Side-chain recognition between a minibinder and a CheY-like protein

The target is a CheY-like chemotaxis protein from Thalassotalea.

Target sequence: MQILVVDDKVNIHESIISLLQQYNVDVDVAINGLDGYEKAIVADYDLYIIDHLMPIMDGLQLVKSLKSRPNTADAPILFMTTKQLSYVEKLAEFPLFSAVIHKPIVPESFYQVINQLLPQNTVRQSL

Starting binder sequence: QKKEKEKIQKELEKAIKEMIAINWMLEILIKLYKEEKIDAKTFRKLEKKVRKRRKKLRKRIYKLAKKLQEAKKKEDFKQ

Structure prediction before any mutation:
């Protein structure tokens, strides 16, 4: 199980990696939409966690690019933003998101969304 | 100054579109080689050219992004 986290801030990468430690997943990071796009064409990801606003290529441009490629179009997208849900719902790209999470990231909210997006045996078993 | 910022932004958008096209070109080239539609010598020659162009374009993209950031700082300082 491979997850790509795309955000221009290293502390966000570190926070998400820490939250995902209880899951049996491998996590790669990218620092902008172009970096994320280039990683997505050379590797297969089961989930994309994509920030809204980034330099060079933003999250909306990246989501559109991933959905336009057959090899990446079916993977779920968790969209991260500081904008209110009412704003996000009006975006033309809204139907492309599998879920939306608000920043700052709250662990309980993050786990609820991740558990919906990563069914099956991705949660590490105690023992 | 406003024209300079807009010019840099347009160049950056064009370069990003070119980068997407270059990466797609590389995917097609690899597919053609795997399907045995081109030989190894042709593949290596073309792949090297595409990767060299991609490297130059990446440098240009990051240079344009830095220029755009600097142009925004100058505009904000005047206000």

All structures and outcomes here are computed predictions, untested by experiment.

The first mutant carries I20G and R44K. On the binder's first helix, I20 packs against target Y37 and M57, while R44, on the second, makes no lasting contact. The mutant is predicted to be a worse binder than the parent sequence, the best design so far. It has no reliable pose, perhaps because glycine removes nonpolar surface and favors helix poorly.

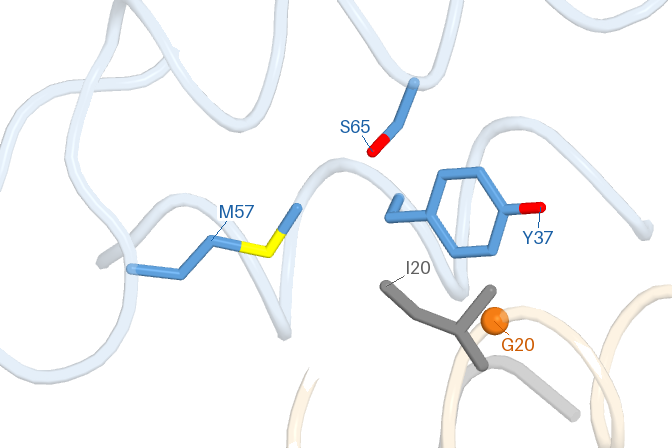
I20G beside target Y37, M57 and S65, with the old side chain gray, the new one orange and target residues blue. Throughout, dashed lines are the polar contacts of just the one model drawn; the discussion ignores those that don't recur across predictions.

I16N, I20L and I61D replace isoleucines that touch target I56, the Y37 and M57 pair, and L34, respectively. Predicted affinity falls, and the pose is uncertain. Asparagine and aspartate are probably poor partners for these hydrocarbon surfaces.

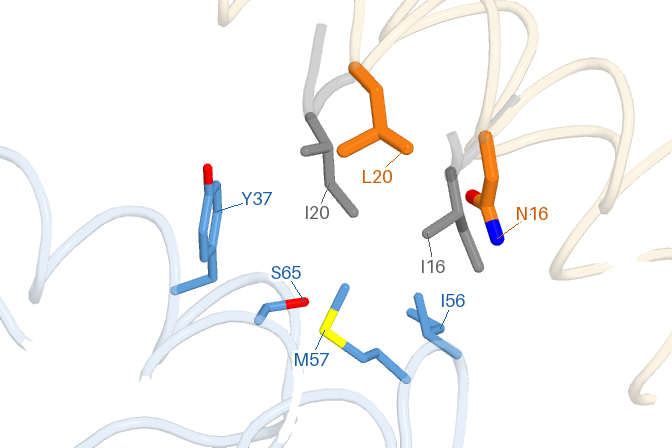
I20L and I16N, overlaid on the parent pose, with target Y37, I56, M57 and S65.

W24I and E27D alter the first helix, where W24 has no steady partner and E27 packs on target I41 and forms a salt bridge with R69. Computed binding increases, and this mutant becomes the parent sequence. D27 keeps the bridge but leaves I41, and I24 has no steady contact. A shorter acid may pair with arginine at less cost in flexibility, though either edit could be responsible.

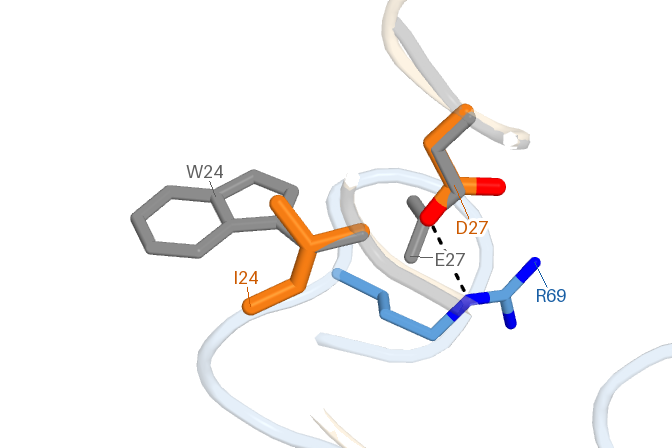
E27D and W24I near target R69, with the earlier binder overlaid on the new pose.

E13D and R54W change one residue on each helix, neither in regular contact with the target. The modelled complex binds less tightly than that of the parent sequence. No dependable pose emerges, and the contacts offer no explanation.

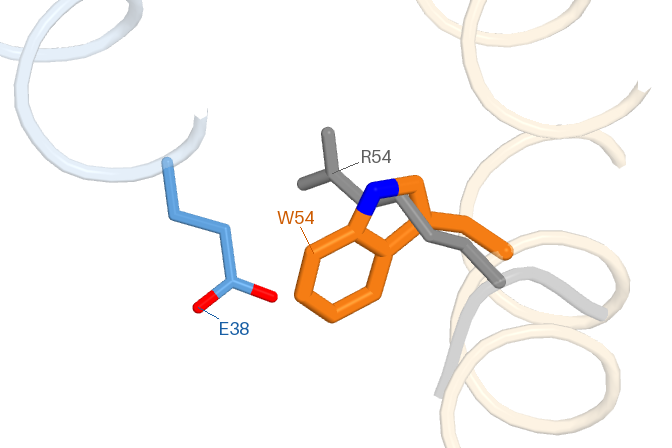
R54W near target E38.

I30K, Y62I and D76A come next. Of the old residues, only Y62 engages the target, lying against L34 and I56. With these edits, the binder is expected to grip far more loosely. Its placement is unresolved, but the parent may rely on the broad tyrosine ring.

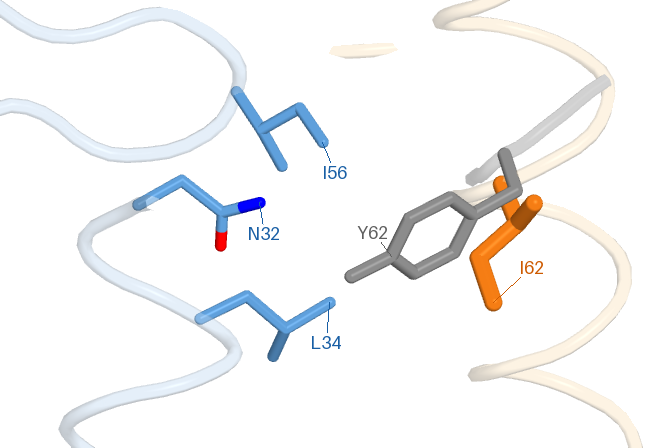
Y62I with target N32, L34 and I56.

N23M, I61L and A65V all affect contacts: N23 lies on target Y37 and I41, I61 on L34, and A65 on I56. Predicted binding is much worsened, with no trustworthy pose. Larger side chains at 23 and 65 may crowd the helices off the target.

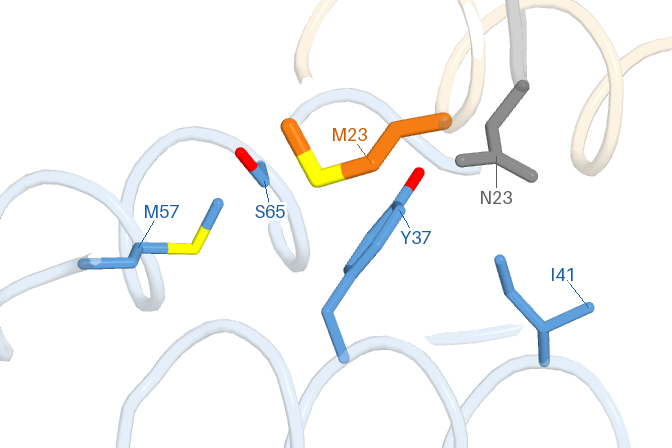
N23M with target Y37, I41, M57 and S65.

I20V and Y62N shorten side chains that rest on target M57 and on L34 and I56, respectively. The prediction is a far worse binder, without a settled pose. A small amide at 62 is probably poor cover for aliphatic side chains, and valine may add to the loss.

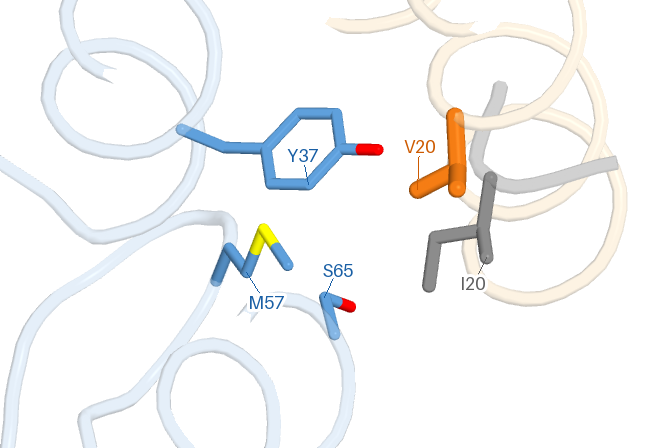
I20V with target Y37, M57 and S65.

L12H, N23A and Y33H fall along the first helix. N23 contacts target Y37 and I41, while the others have no stable partner. Predicted affinity gains greatly, and all three edits enter the parent sequence. H12 hydrogen-bonds to the backbone of target I56, A23 retains the packing of N23, and H33 stays unengaged. Binder I16 now reaches target Q61, M19 reaches Y37 and I24 reaches R69, while I20 leaves M57. Alanine may let the helix settle as histidine anchors it, but their contributions cannot be separated.

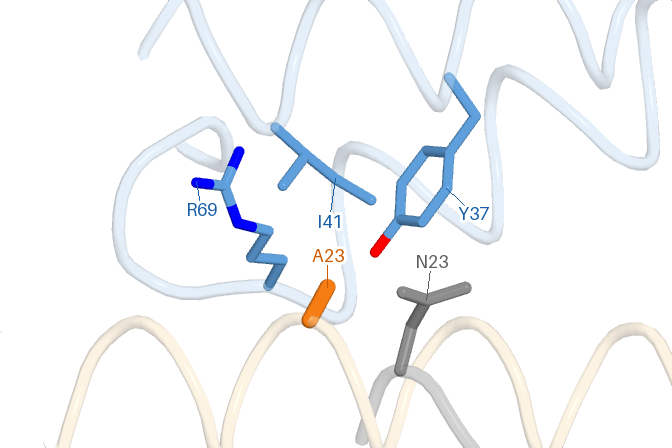
N23A with target Y37, I41 and R69.

R58N and I61T alter the second helix. Both old residues pack on target L34, and R58 also lies against E38 and forms a salt bridge with it. Computed binding decreases sharply, leaving the pose in doubt. The likely cost is a lost charge pair together with thinner nonpolar cover for L34.

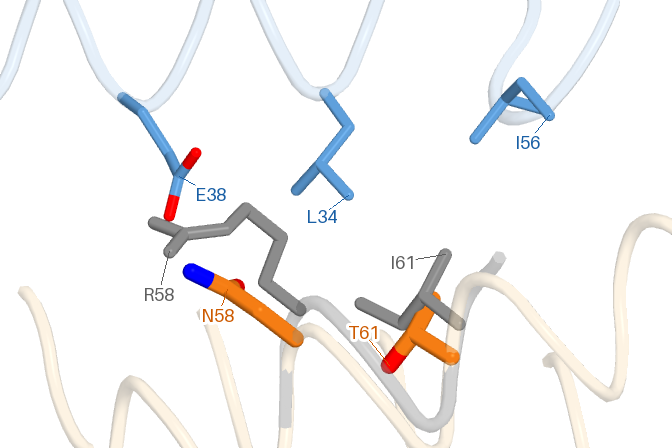
R58N and I61T, overlaid on the parent pose, with target L34, E38 and I56.

R54W and Y62I now appear together. R54 only grazes target E38, I41 and V42, while Y62 hydrogen-bonds to N32 and packs on L34 and I56. The modelled complex binds more tightly, and the mutant becomes the parent sequence. W54 spreads over target Y37, E38 and I41 and hydrogen-bonds to E38, plausibly because indole offers both a broad face and an NH donor. I62 keeps the packing but not the hydrogen bond. Binder H12 gains a bond to target Q61 and M19 reaches M57, while R58 loses its packing but keeps its bridge. Both edits appeared earlier in unsuccessful mutants, so their value probably depends on the surrounding sequence.

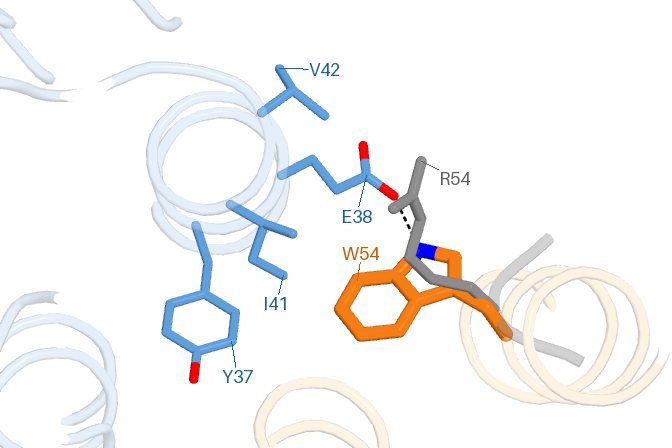
R54W with target Y37, E38, I41 and V42.

I30K, R53E and D76A change the charge at positions with no steady target contact. The binder is expected to grip about as tightly as the parent sequence, which is retained. K30 merely brushes target I41 and the others stay free, so these charges seem peripheral.

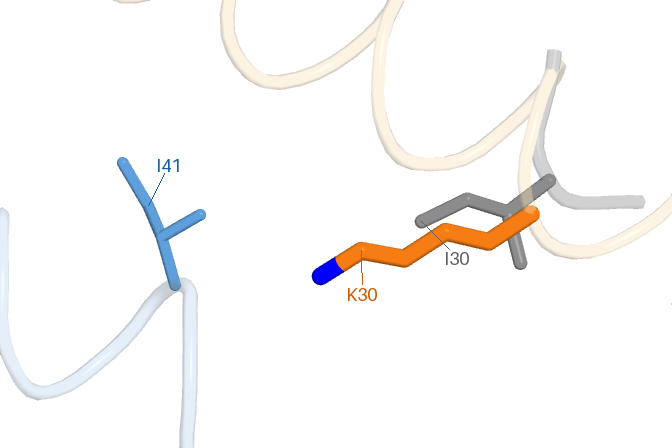
I30K beside target I41.

K2L, I20G and R44K follow. Only I20 touches the target, now at S65 and S68. Predicted binding holds steady, and the parent sequence stands. G20 skims target Y37, and binder M19 loses M57. Glycine fared worse in the starting design, so the added contacts elsewhere may make the isoleucine dispensable.

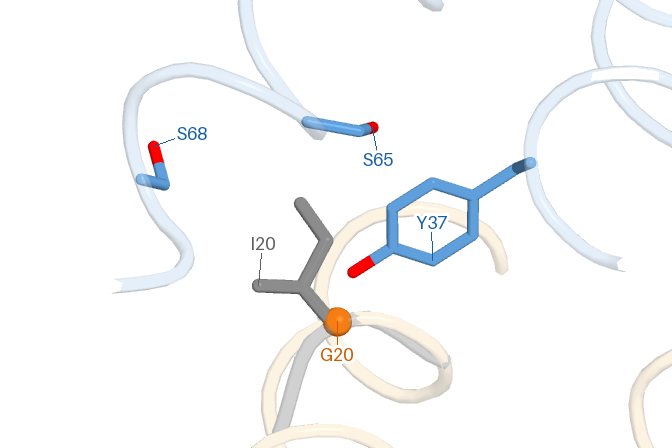
I20G with target Y37, S65 and S68.

E13D and E36G replace glutamates in the first helix and the connecting loop, neither with a lasting partner. No real change in binding is predicted, and neither edit is kept. D13 just grazes target Q61 and G36 makes no steady contact, consistent with sites outside the core interface.

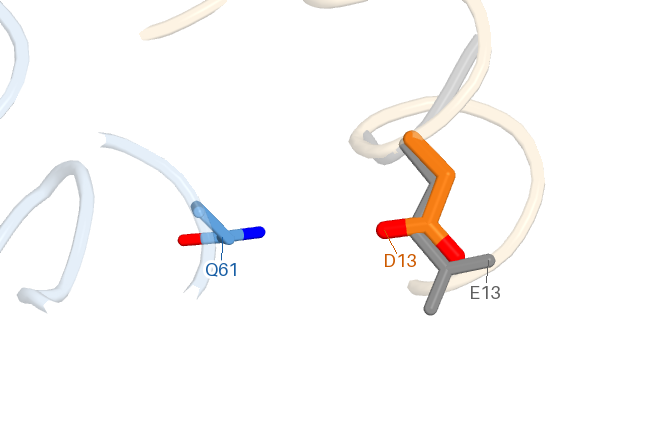
E13D beside target Q61.

I20F, I24V and I62M replace isoleucines that pack on target S65 and S68, R69 and P70, and L34 and I56, respectively. Predicted affinity drops steeply. F20 lies on target Y37 and S65, V24 loses its contacts, and M62 keeps its own. Binder R58 regains packing on target E38, but H12 and I16 lose Q61, and M19 loses Y37. The ring may displace the first helix, while valine seems too short to reach the target loop.

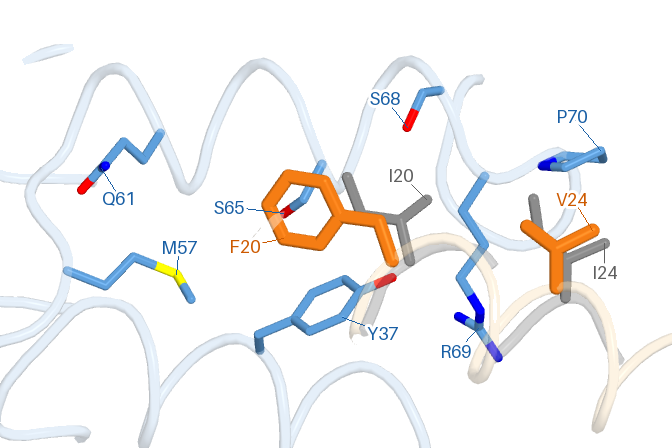
I20F and I24V with target Y37, M57, Q61, S65, S68, R69 and P70.

I20V and D27E act on I20, against target S65 and S68, and D27, which bridges to R69 and hydrogen-bonds to N71. Computed binding decreases. Yet both positions keep their contacts, with V20 adding target Y37 and E27 packing on N71. Binder R58 gains packing on target E38, while A23 loses I41. The longer acid may shift the helix, in keeping with the earlier gain that accompanied E27D, although valine could also contribute.

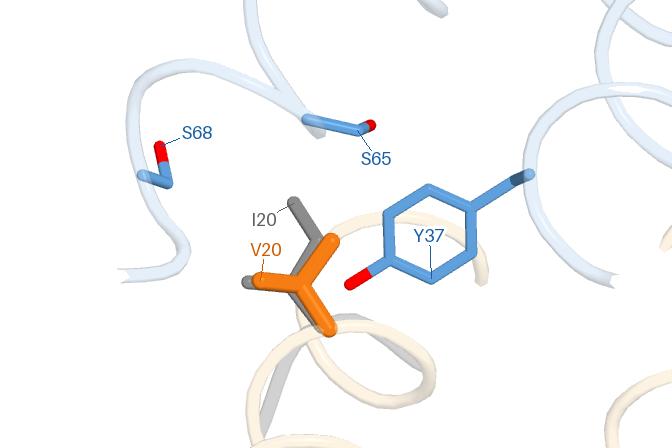
I20V with target Y37, S65 and S68.

R44K and A71V sit on the second helix, with no steady target contact. The modelled complex binds about as tightly as that of the parent sequence, which is unchanged. The new residues are also unengaged, which probably explains the tolerance.

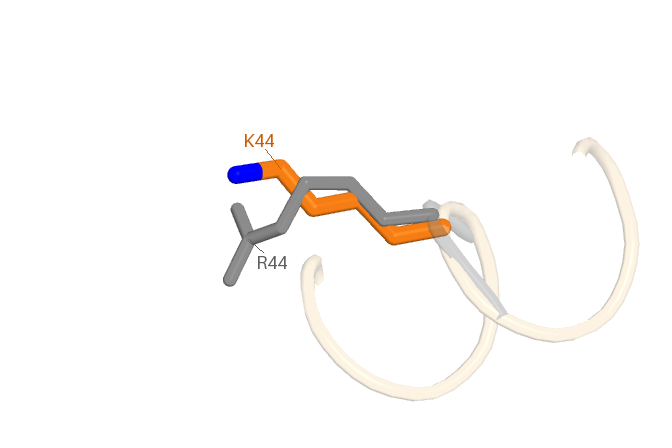
R44K, with no target residue close enough to show.

H12R, I20F and I61L are made together. H12 hydrogen-bonds to target Q61 and the I56 backbone, I20 rests on S65 and S68, and I61 lightly touches L34 and I56. The binder is expected to grip far more loosely. R12 keeps only the backbone bond, F20 lies on target Y37 and S65, and L61 packs on L34. Binder M19 loses target Y37 and M57, and I24 loses R69. Both F20 mutants shed neighboring contacts, suggesting that the ring is too bulky, though it is never tested alone.

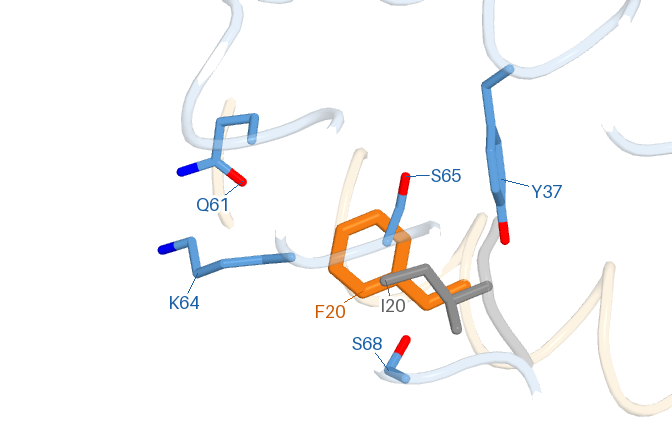
I20F with target Y37, Q61, K64, S65 and S68.

The best design overall carries L12H, N23A, W24I, E27D, Y33H, R54W and Y62I. It has a confidently modelled interface and is predicted to bind far better than the starting binder.

Final binder sequence: QKKEKEKIQKEHEKAIKEMIAIAIMLDILIKLHKEEKIDAKTFRKLEKKVRKRWKKLRKRIIKLAKKLQEAKKKEDFKQ

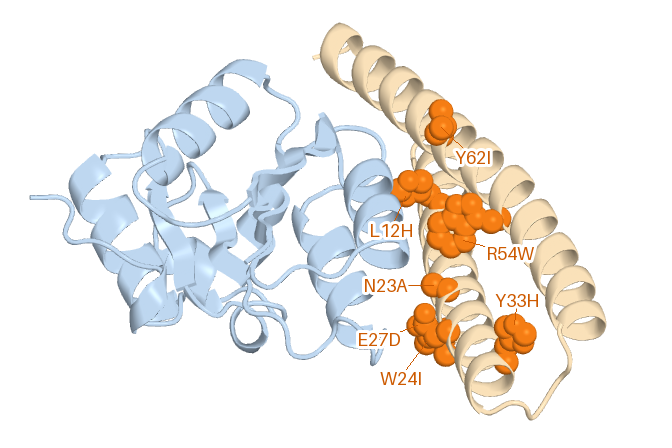
The final complex, with the target pale blue, the binder pale orange and the changed side chains as orange spheres.

The predictions favor nonpolar packing flanked by polar anchors. On the binder's first helix, I16 covers target M57 and Q61, M19 covers L34, Y37 and M57, a small A23 fits against Y37 and I41, and I24 reaches R69 and P70. The anchors are H12, bonding to target Q61 and the I56 backbone, and a short acid, D27, meeting R69 and N71. On the second helix, W54 covers target Y37, E38 and I41, R58 pairs with E38, I62 packs on L34 and I56, and a small A65 rests on I56.

The predictions disfavor an aromatic ring at binder position 20, added bulk at 23 and 65, polar replacements at 16, 61 and 62, and loss of the positive charge at 58. Every mutant that replaces I61 fares worse, so it is best retained. These preferences are inferred from combined edits, and the same edit can fare differently as the interface around it changes.